The binder covers a patch of loops and short strands on a ricin B lectin domain-containing protein from Actinomadura. The patch mixes aromatic and aliphatic side chains with polar and charged groups.

Target sequence: MRKRLALTATAAMAAALTSATPAHAAPQAPAHTAPQAAVAGPGPFYWIVNVATGKALLPYQHSKEPGQALIVNNEFTGGATNWKIRGSGHDRQLENRHSHLCANSLLTNGFLRQEYCGSPGTTWTVSNYDDMWAGRPVTWRNTYTHQCMTQFGIAAKATPCTGDSTQRFKLIYVPGT

Starting binder sequence: MTKVEGYSDKKGNFAIFVAYEDGTLAPIDAKDKEEYKKLLKKLKEDPEAQKKVKEEFEKEKKQ

This is the structural model for those sequences.
């Protein structure tokens, strides 16, 4: 009996391998050569990726217009998919690299749009500061409506906060920024 | 040409997305399946209803 023992129960090692932290389903942003590096400057920038779908926040059709709807789509190329995390502590504005406008929730129906940063509805409380910067799932609660950013079909919408995976997002650093 | 697409899921969420030729997307929710079906049909068939949705969306954009 003595010999082996249990070292074989090192099935634990195999179990450890099988218990590797699941990468959230968000596909790692596609490897894009060069284009991100061509915009050296005021980074860092991030993709804001929904946990339920692996899709990223951006303005519809890469719009620079104030008031354009924000969508959550399988698209990771171009500056319109990139966001700067402004503010301090837990209170942040999410500024689009392309439009320089911030994610806003102030419409009566809660659907998100982009608006001038600092205007009403552009400040979001993140659920956990360390998780946010580590790229772990967080929620974003609007400081005016007290509702959480949610993927709602192809759109982003503020809905009552539940913590469900459609309301959880990860920051993924955009390489080269 | 304005495009109108519906969204529904198993959680009972309903929305309609109206995409206009100028690149505007106006999302609208519906409270239940009955309202969703009526509104989706109306927006697909009635350009004046589409215009009204855009006007309300643009009005709120200016706030």
């Amino acid at each position: 009996m003595r010999k082996r023992l249990a070292l074989t129960a090192t099935a634990a090692m195999a179990a450890a391998l099988t218990s590797a932290t699941p990468a959230h389903a968000a596909p790692q942003a596609p490897a894009h050569t060069a284009p991100q590096a061509a915009v050296a400057g005021p980074g860092p920038f991030y993709w804001i990726v929904n946990v339920a779908t692996g899709k990223a926040l951006l303005p519809y059709q890469h719009s620079k217009e104030p008031g354009q709807a924000l969508i959550v789509n399988n698209e990771f190329t171009g500056g319109a998919t990139n966001w700067k995390i402004r503010g301090s502590g837990h209170d942040r504005q999410l500024e689009n690299r392309h439009s320089h406008l911030c994610a806003n929730s102030l419409l009566t129906n809660g659907f998100l749009r982009q608006e001038y940063c600092g205007s009403p509805g552009t400040t979001w409380t993140v659920s956990n500061y360390d998780d946010m910067w580590a790229g772990r799932p967080v929620t974003w609660r609007n400081t005016y409506t007290h509702q959480c950013m949610t993927q709602f079909g192809i759109a982003a919408k503020a809905t009552p906060c539940t913590g469900d995976s459609t309301q959880r997002f990860k920051l993924i650093y955009v390489p080269g920024t | 040409m304005t495009k109108v697409e519906g969204y529904s899921d198993k959680k009972g969420n309903f929305a309609i997305f109206v995409a206009y030729e100028d690149g505007t997307l106006a999302p609208i929710d519906a409270k239940d399946k009955e309202e969703y079906k009526k509104l989706l049909k109306k927006l697909k068939e009635d350009p004046e209803a589409q215009k009204k949705v855009k006007e309300e969306f643009e009005k709120e954009k200016k706030q």

The binder is a 63-residue miniprotein with three strands and two helices. All structures and binding effects here are computed, not measured. Each candidate mutates the current lead, initially the starting binder. Mutations always refer to the binder.

## Candidate 1

A19K+G23N+L25H alters strands 2 and 3. A19 grazes target Y60, G23 and L25 make backbone hydrogen bonds to target Q68, and L25 rests against target Y60 and A69.

Relative to the current lead, the computed result is strongly negative for binding. No reliable pose emerges, though larger, polar side chains may suit this nonpolar contact poorly.

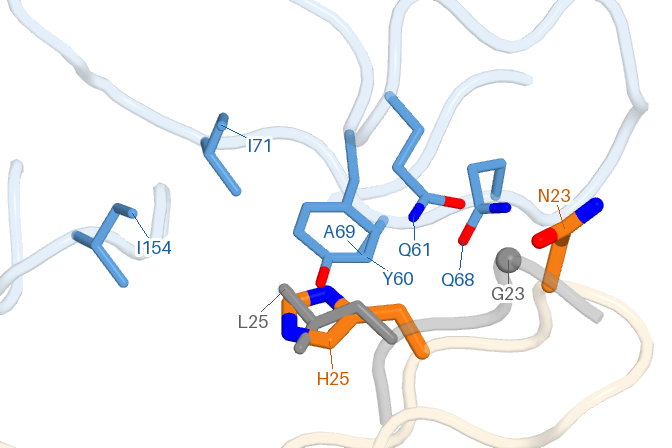
L25H and G23N near target Y60, Q68 and A69, with old side chains gray, new ones orange and target residues blue. Throughout, dashed lines are the polar contacts of just the one model drawn; some don't hold up in repeat predictions, and the text doesn't count them.

## Candidate 2

In F17H+P27M+E60L, the original F17 lies against target I154 and A155. P27 contacts target A69 and F111, with a backbone hydrogen bond to N109. E60, in helix 2, touches target L107 and hydrogen-bonds to T108, including its backbone.

The variant is predicted to underperform the current lead badly. H17 keeps only I154, M27 meets F111 and A155, and L60 moves to N109. The bonds to N109 and T108 vanish, as does L25's to Q68, suggesting that greasy contact cannot replace them.

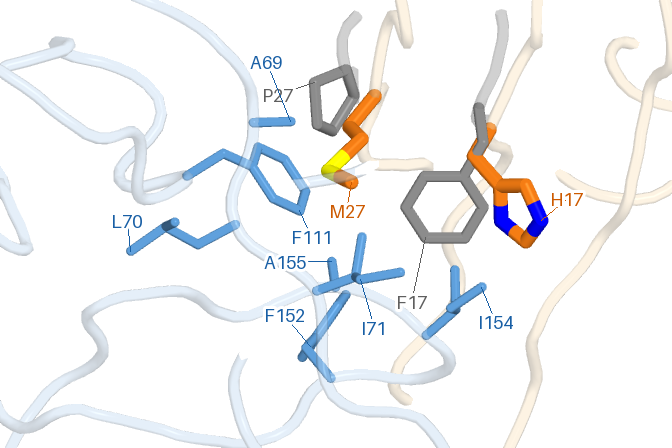
P27M and F17H near target A69, F111, I154 and A155.

## Candidate 3

Y20F+E60F+K61E changes Y20, which has no steady target contact, the T108 partner E60, and K61, which touches target G67.

This is a predicted affinity-reducing change. E61 forms a salt bridge with target R113 and F60 lies on L107 and N109, but the pose shifts. Hydrogen bonds to T108, Q68 and N109 are lost, probably outweighing the new charge pair.

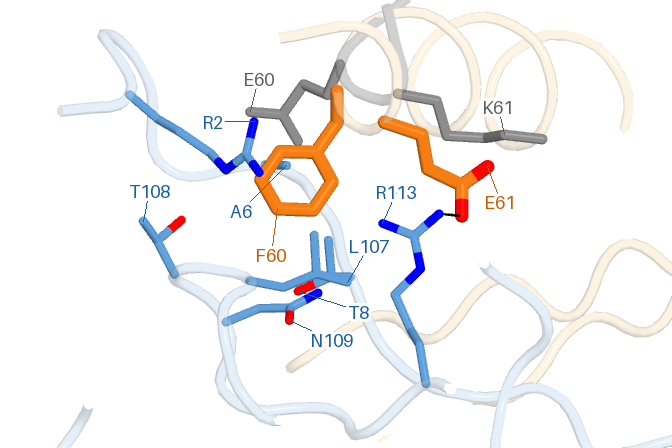
E60F and K61E near target L107, T108 and R113, with the old binder overlaid on the new pose.

## Candidate 4

N13Y+F17Y+E60L replaces N13, against target F152, along with F17, against I154 and A155, and E60, bonded to T108.

The model estimates diminished binding. Y13 stays on F152, and Y17 adds a hydrogen bond to that residue's backbone. However, leucine cannot reproduce E60's polar contacts, and the shifted pose also breaks the L25 and P27 backbone bonds, a plausible source of the loss.

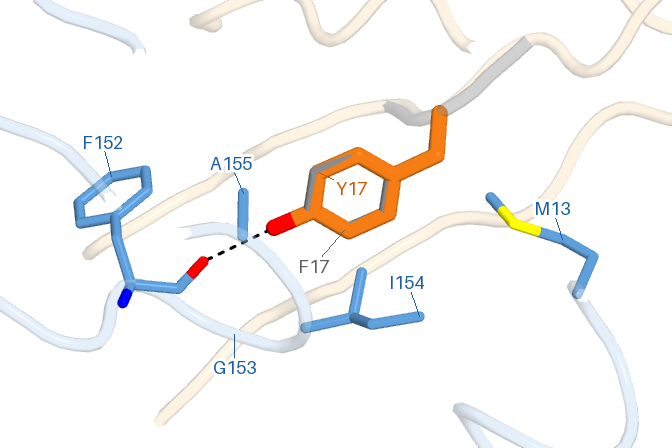
F17Y near target F152, I154 and A155, with the old binder overlaid on the new pose.

## Candidate 5

L25Y+P27V+E60W changes the residues that reach target Y60 and Q68, F111 and N109, and L107 and T108, respectively.

In this binder, the combination sharply reduces predicted binding. The model cannot place the binder confidently; disturbing all these hydrogen-bonding positions together may be too much.

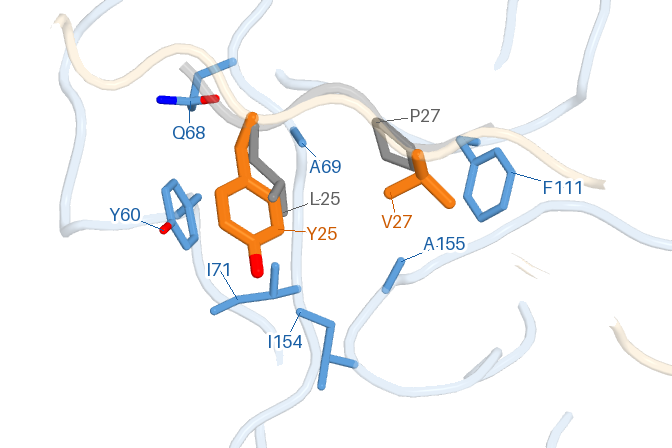
L25Y and P27V overlaid on the earlier pose, near target Y60, A69 and F111.

## Candidate 6

F17H+L25I+F57Y involves F17 on target I154 and A155, L25 on Y60 and A69, and helix 2's F57 on L107.

Against the current lead, the calculation is heavily negative for binding. No dependable pose is available to explain it. Isoleucine branches nearer the backbone than leucine and might fit poorly, but the other mutations could equally be responsible.

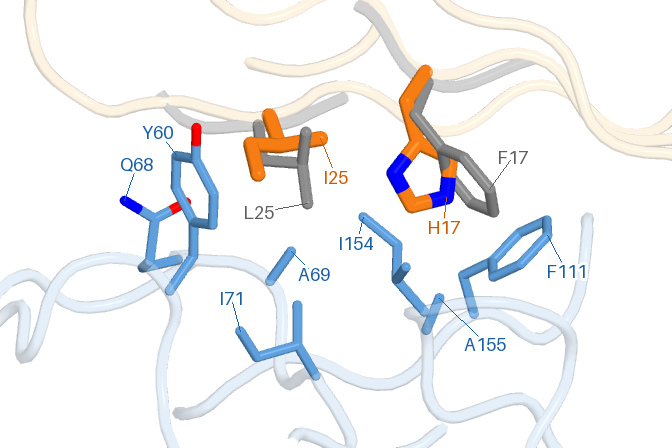
L25I and F17H overlaid on the earlier pose, near target Y60, A69 and I154.

## Candidate 7

N13D+F17L+F57M substitutes the residues touching target F152, I154 and A155, and L107, respectively.

Modelled binding falls short of the current lead's. D13 retains F152, but L17 loses A155, and M57 leaves L107 and merely brushes R113. Thinner nonpolar contact with nothing in return is a likely reason.

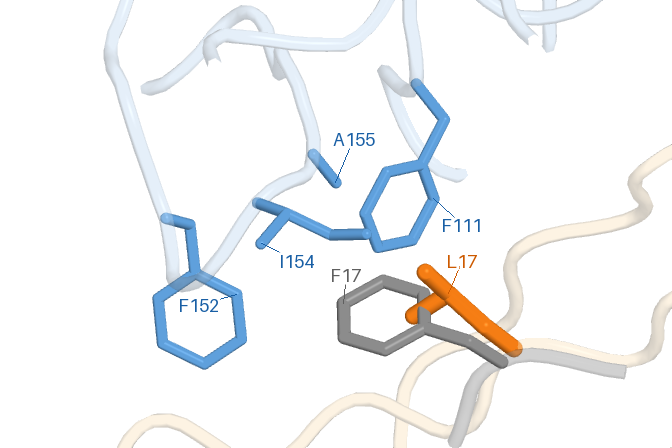
F17L near target F111, F152, I154 and A155.

## Candidate 8

A15R+D29W+F57Y changes A15, against target F152, and F57, against L107. D29 touches target F111 and forms a salt bridge with K157.

The expected affinity drops steeply, and the pose is uncertain. Tryptophan cannot pair with K157, and arginine adds positive charge nearby, so electrostatics and crowding may both contribute.

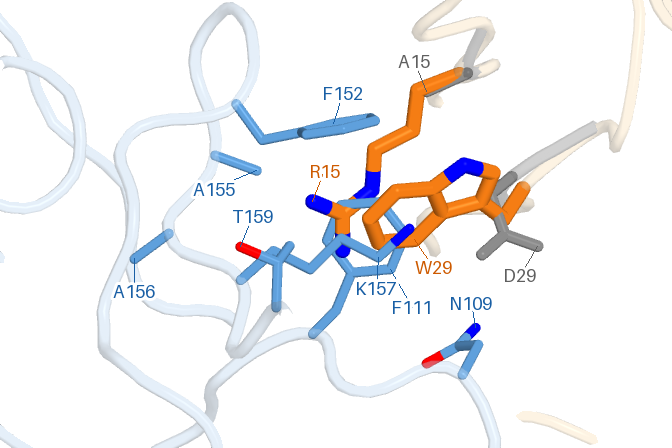
D29W and A15R overlaid on the earlier pose, near target F111, F152 and K157.

## Candidate 9

Y7E+P27D+E60D replaces strand 1's Y7, which lies on target F152 and G153, plus P27 at F111 and N109 and E60 at T108.

The model estimates much weaker binding. In a shifted pose, D27 hydrogen-bonds to N109 and pairs with target R113, but E7 loses F152, D60 loses T108, and L25 loses its Q68 bond. Again, a salt bridge to R113 apparently fails to compensate.

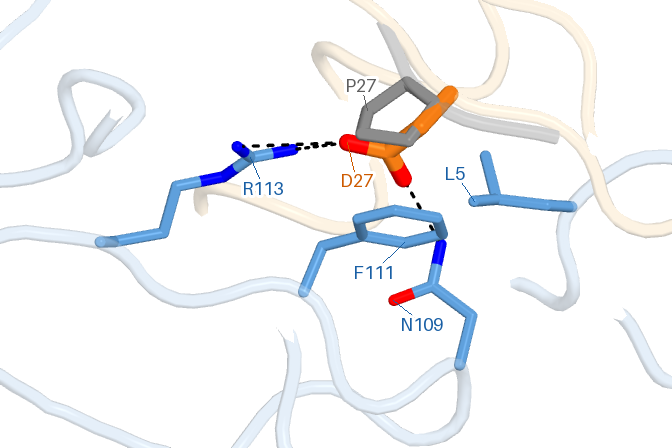
P27D near target N109, F111 and R113, with the old binder overlaid on the new pose.

## Candidate 10

A19E+L25R+F57V changes A19 and L25, both beside target Y60, and F57 on L107.

These mutations greatly reduce predicted binding and leave no trustworthy pose. Charged side chains may be costly to bury around Y60 and A69. The starting binder remains the current lead.

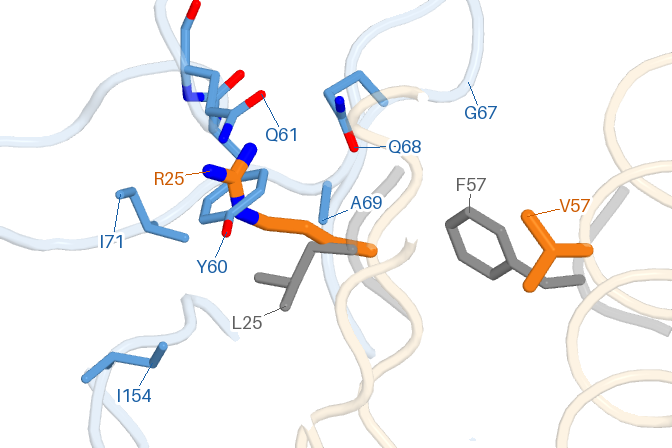
L25R and F57V overlaid on the earlier pose, near target Y60, Q68 and A69.

## Candidate 11

F17Y+F57M+E60Q revisits F17 on target I154 and A155, F57 on L107, and E60 on L107 and T108.

The computed result is positive for binding, and this becomes the current lead. Y17 hydrogen-bonds to the backbones of target F152 and I154 while still resting on I154. M57 makes a backbone bond to target R113, Q60 preserves E60's contacts, and P27 gains A155.

The likely benefit is added hydrogen bonding with the T108 link intact. F17Y and F57M each appeared in a losing candidate, so context matters and no single mutation earns the credit.

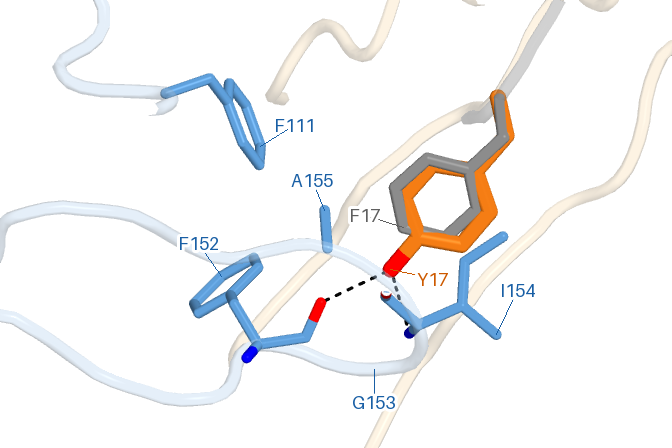
F17Y near target F152, G153, I154 and A155.

## Candidate 12

F14Y+A15I+Q60D changes F14, which skims target F152, A15, which sits against it, and Q60, bonded to T108.

The variant is predicted to underperform the current lead. Y14 has no steady contact, I15 adds target F111, D60 keeps the T108 bonds, and Y17 gains A155. P27, however, loses A155 and its N109 bond. Perhaps the bulkier isoleucine displaces strand 3 from the target.

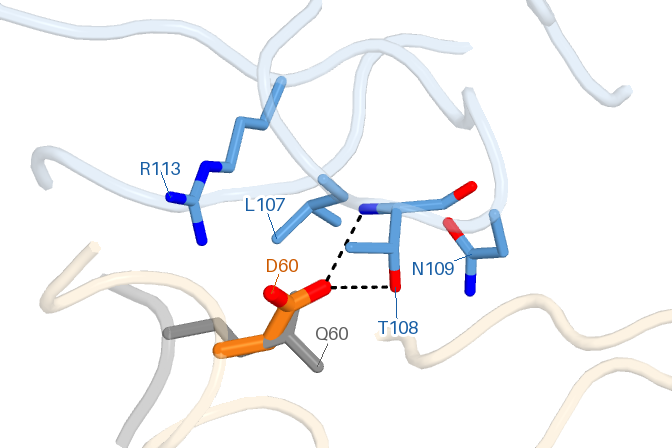
Q60D near target L107, T108, N109 and R113.

## Candidate 13

Y17W+I28W+Q60Y replaces Y17, bonded to the backbones of target F152 and I154, and Q60, bonded to T108. I28 lightly touches target N109 and F111.

The predicted affinity loss is large, with no convincing pose. The bigger rings may overcrowd the interface while removing well-placed polar groups.

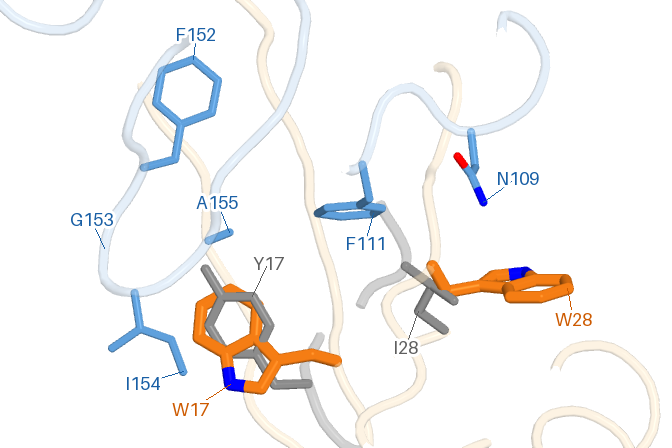
Y17W and I28W near target N109, F111, F152 and I154.

## Candidate 14

A15H+Y17F+L25W enlarges A15 at target F152, removes Y17's hydroxyl beside the target backbone, and enlarges L25 at Y60 and A69.

The model estimates severely diminished binding and settles on no pose. The starting binder tolerates F17, so extra bulk at 15 or 25 is the stronger suspect.

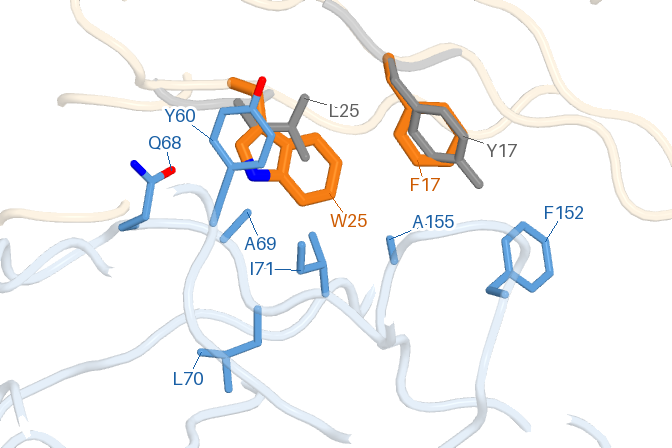
L25W and Y17F overlaid on the earlier pose, near target Y60, A69 and F152.

## Candidate 15

E5K+A26D+K37E alters strand 1, strand 3 and helix 1, at positions without steady target contact.

The combination boosts predicted binding and becomes the current lead. The new residues make no steady target contact either, so contacts do not explain the gain. Effects on the binder's fold or charge distribution are possible.

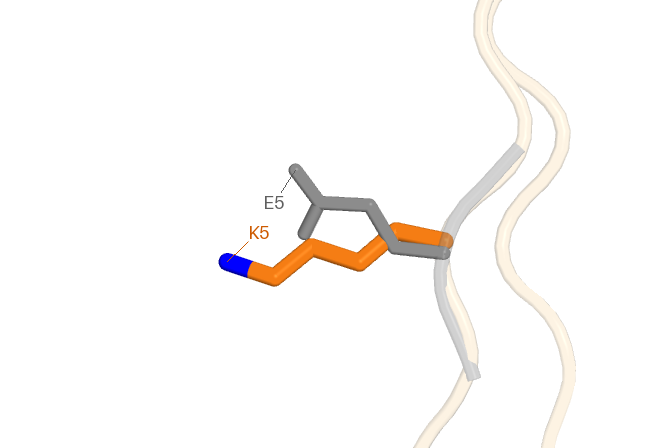
E5K, with no target residue close enough to draw.

## Candidate 16

Y7H+K11E+N13L changes Y7 and N13, both on target F152, and loop residue K11, which forms a salt bridge with target D164.

The calculation is negative for binding relative to the current lead. L13 keeps F152 and D29 gains it, but H7 touches only G153 and E11 loses D164. Reduced aromatic contact and the charge reversal probably both hurt.

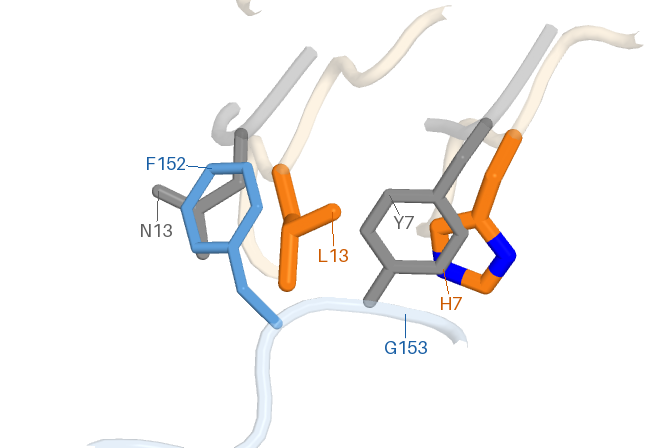
Y7H and N13L near target F152 and G153.

## Candidate 17

P27V+E45D+Q60F replaces P27, which contacts target A69, F111, A155 and N109, the noncontacting E45 in helix 1, and the T108 partner Q60.

Predicted binding falls far below the current lead's. The pose shifts: V27 loses A69 and N109, F60 touches T108 without hydrogen bonding, and K61 loses target G67 and a backbone bond to R113. Strand 3 and helix 2 both seem less well anchored.

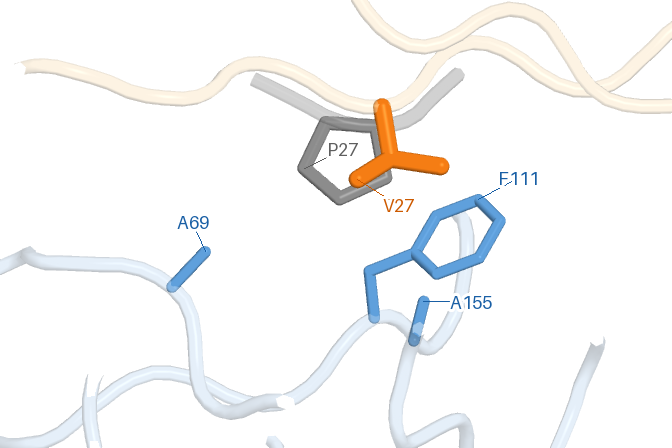
P27V near target A69, F111 and A155.

## Candidate 18

Y17F+P27I+Q60F changes the residues hydrogen-bonded to target F152 and I154, N109, and T108, respectively.

This is a strongly affinity-reducing change in the model. In a shifted pose, F17 lies on I154 and A155, I27 keeps only F111, and F60 rests on L107 and N109. All three positions lose their hydrogen bonds, which likely explains the drop.

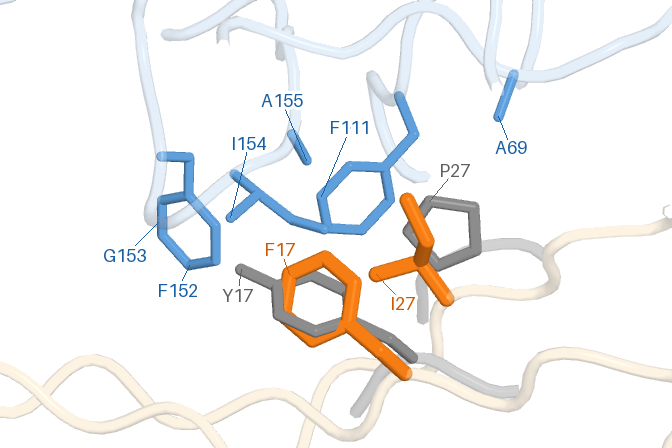
Y17F and P27I near target F111, F152, I154 and A155.

## What this target favors

The best design is candidate 15, carrying F17Y+F57M+E60Q and E5K+A26D+K37E. Its predicted binding is far better than the starting binder's, with a confidently modelled interface.

Final binder sequence: MTKVKGYSDKKGNFAIYVAYEDGTLDPIDAKDKEEYEKLLKKLKEDPEAQKKVKEEMEKQKKQ

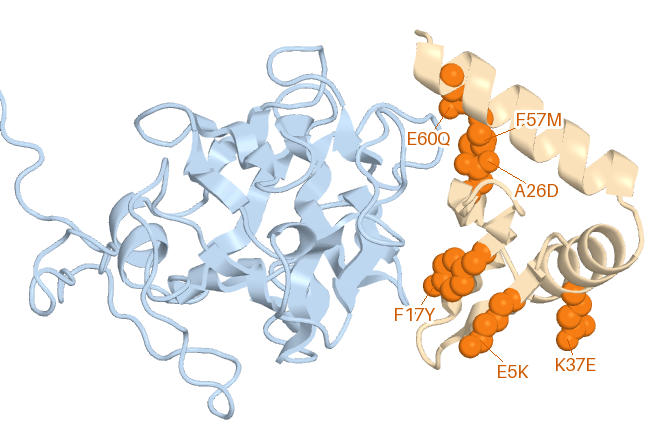
The final complex, with the target pale blue, the binder pale orange and side chains that differ from the start as orange spheres.

Every candidate combines mutations, so single-position preferences are inferences. The predictions favor Y7, N13 and a small A15 around target F152, with Y17 resting on I154 and bonding to the target backbone. Along strand 3, they favor G23 and L25 at target Q68 and Y60, and P27 between A69, F111 and A155, bonded to N109. Every candidate replacing L25 or P27 fares far worse.

At binder position 60, the predictions favor a polar side chain such as glutamine that hydrogen-bonds to target T108, with K61 beside G67 and R113. They also favor keeping binder K11 paired with target D164 and binder D29 with target K157. They disfavor extra bulk at 15 or 25, hydrophobic or aromatic residues at 60, and any new contact gained at the expense of the hydrogen bonds to target Q68, T108 and N109.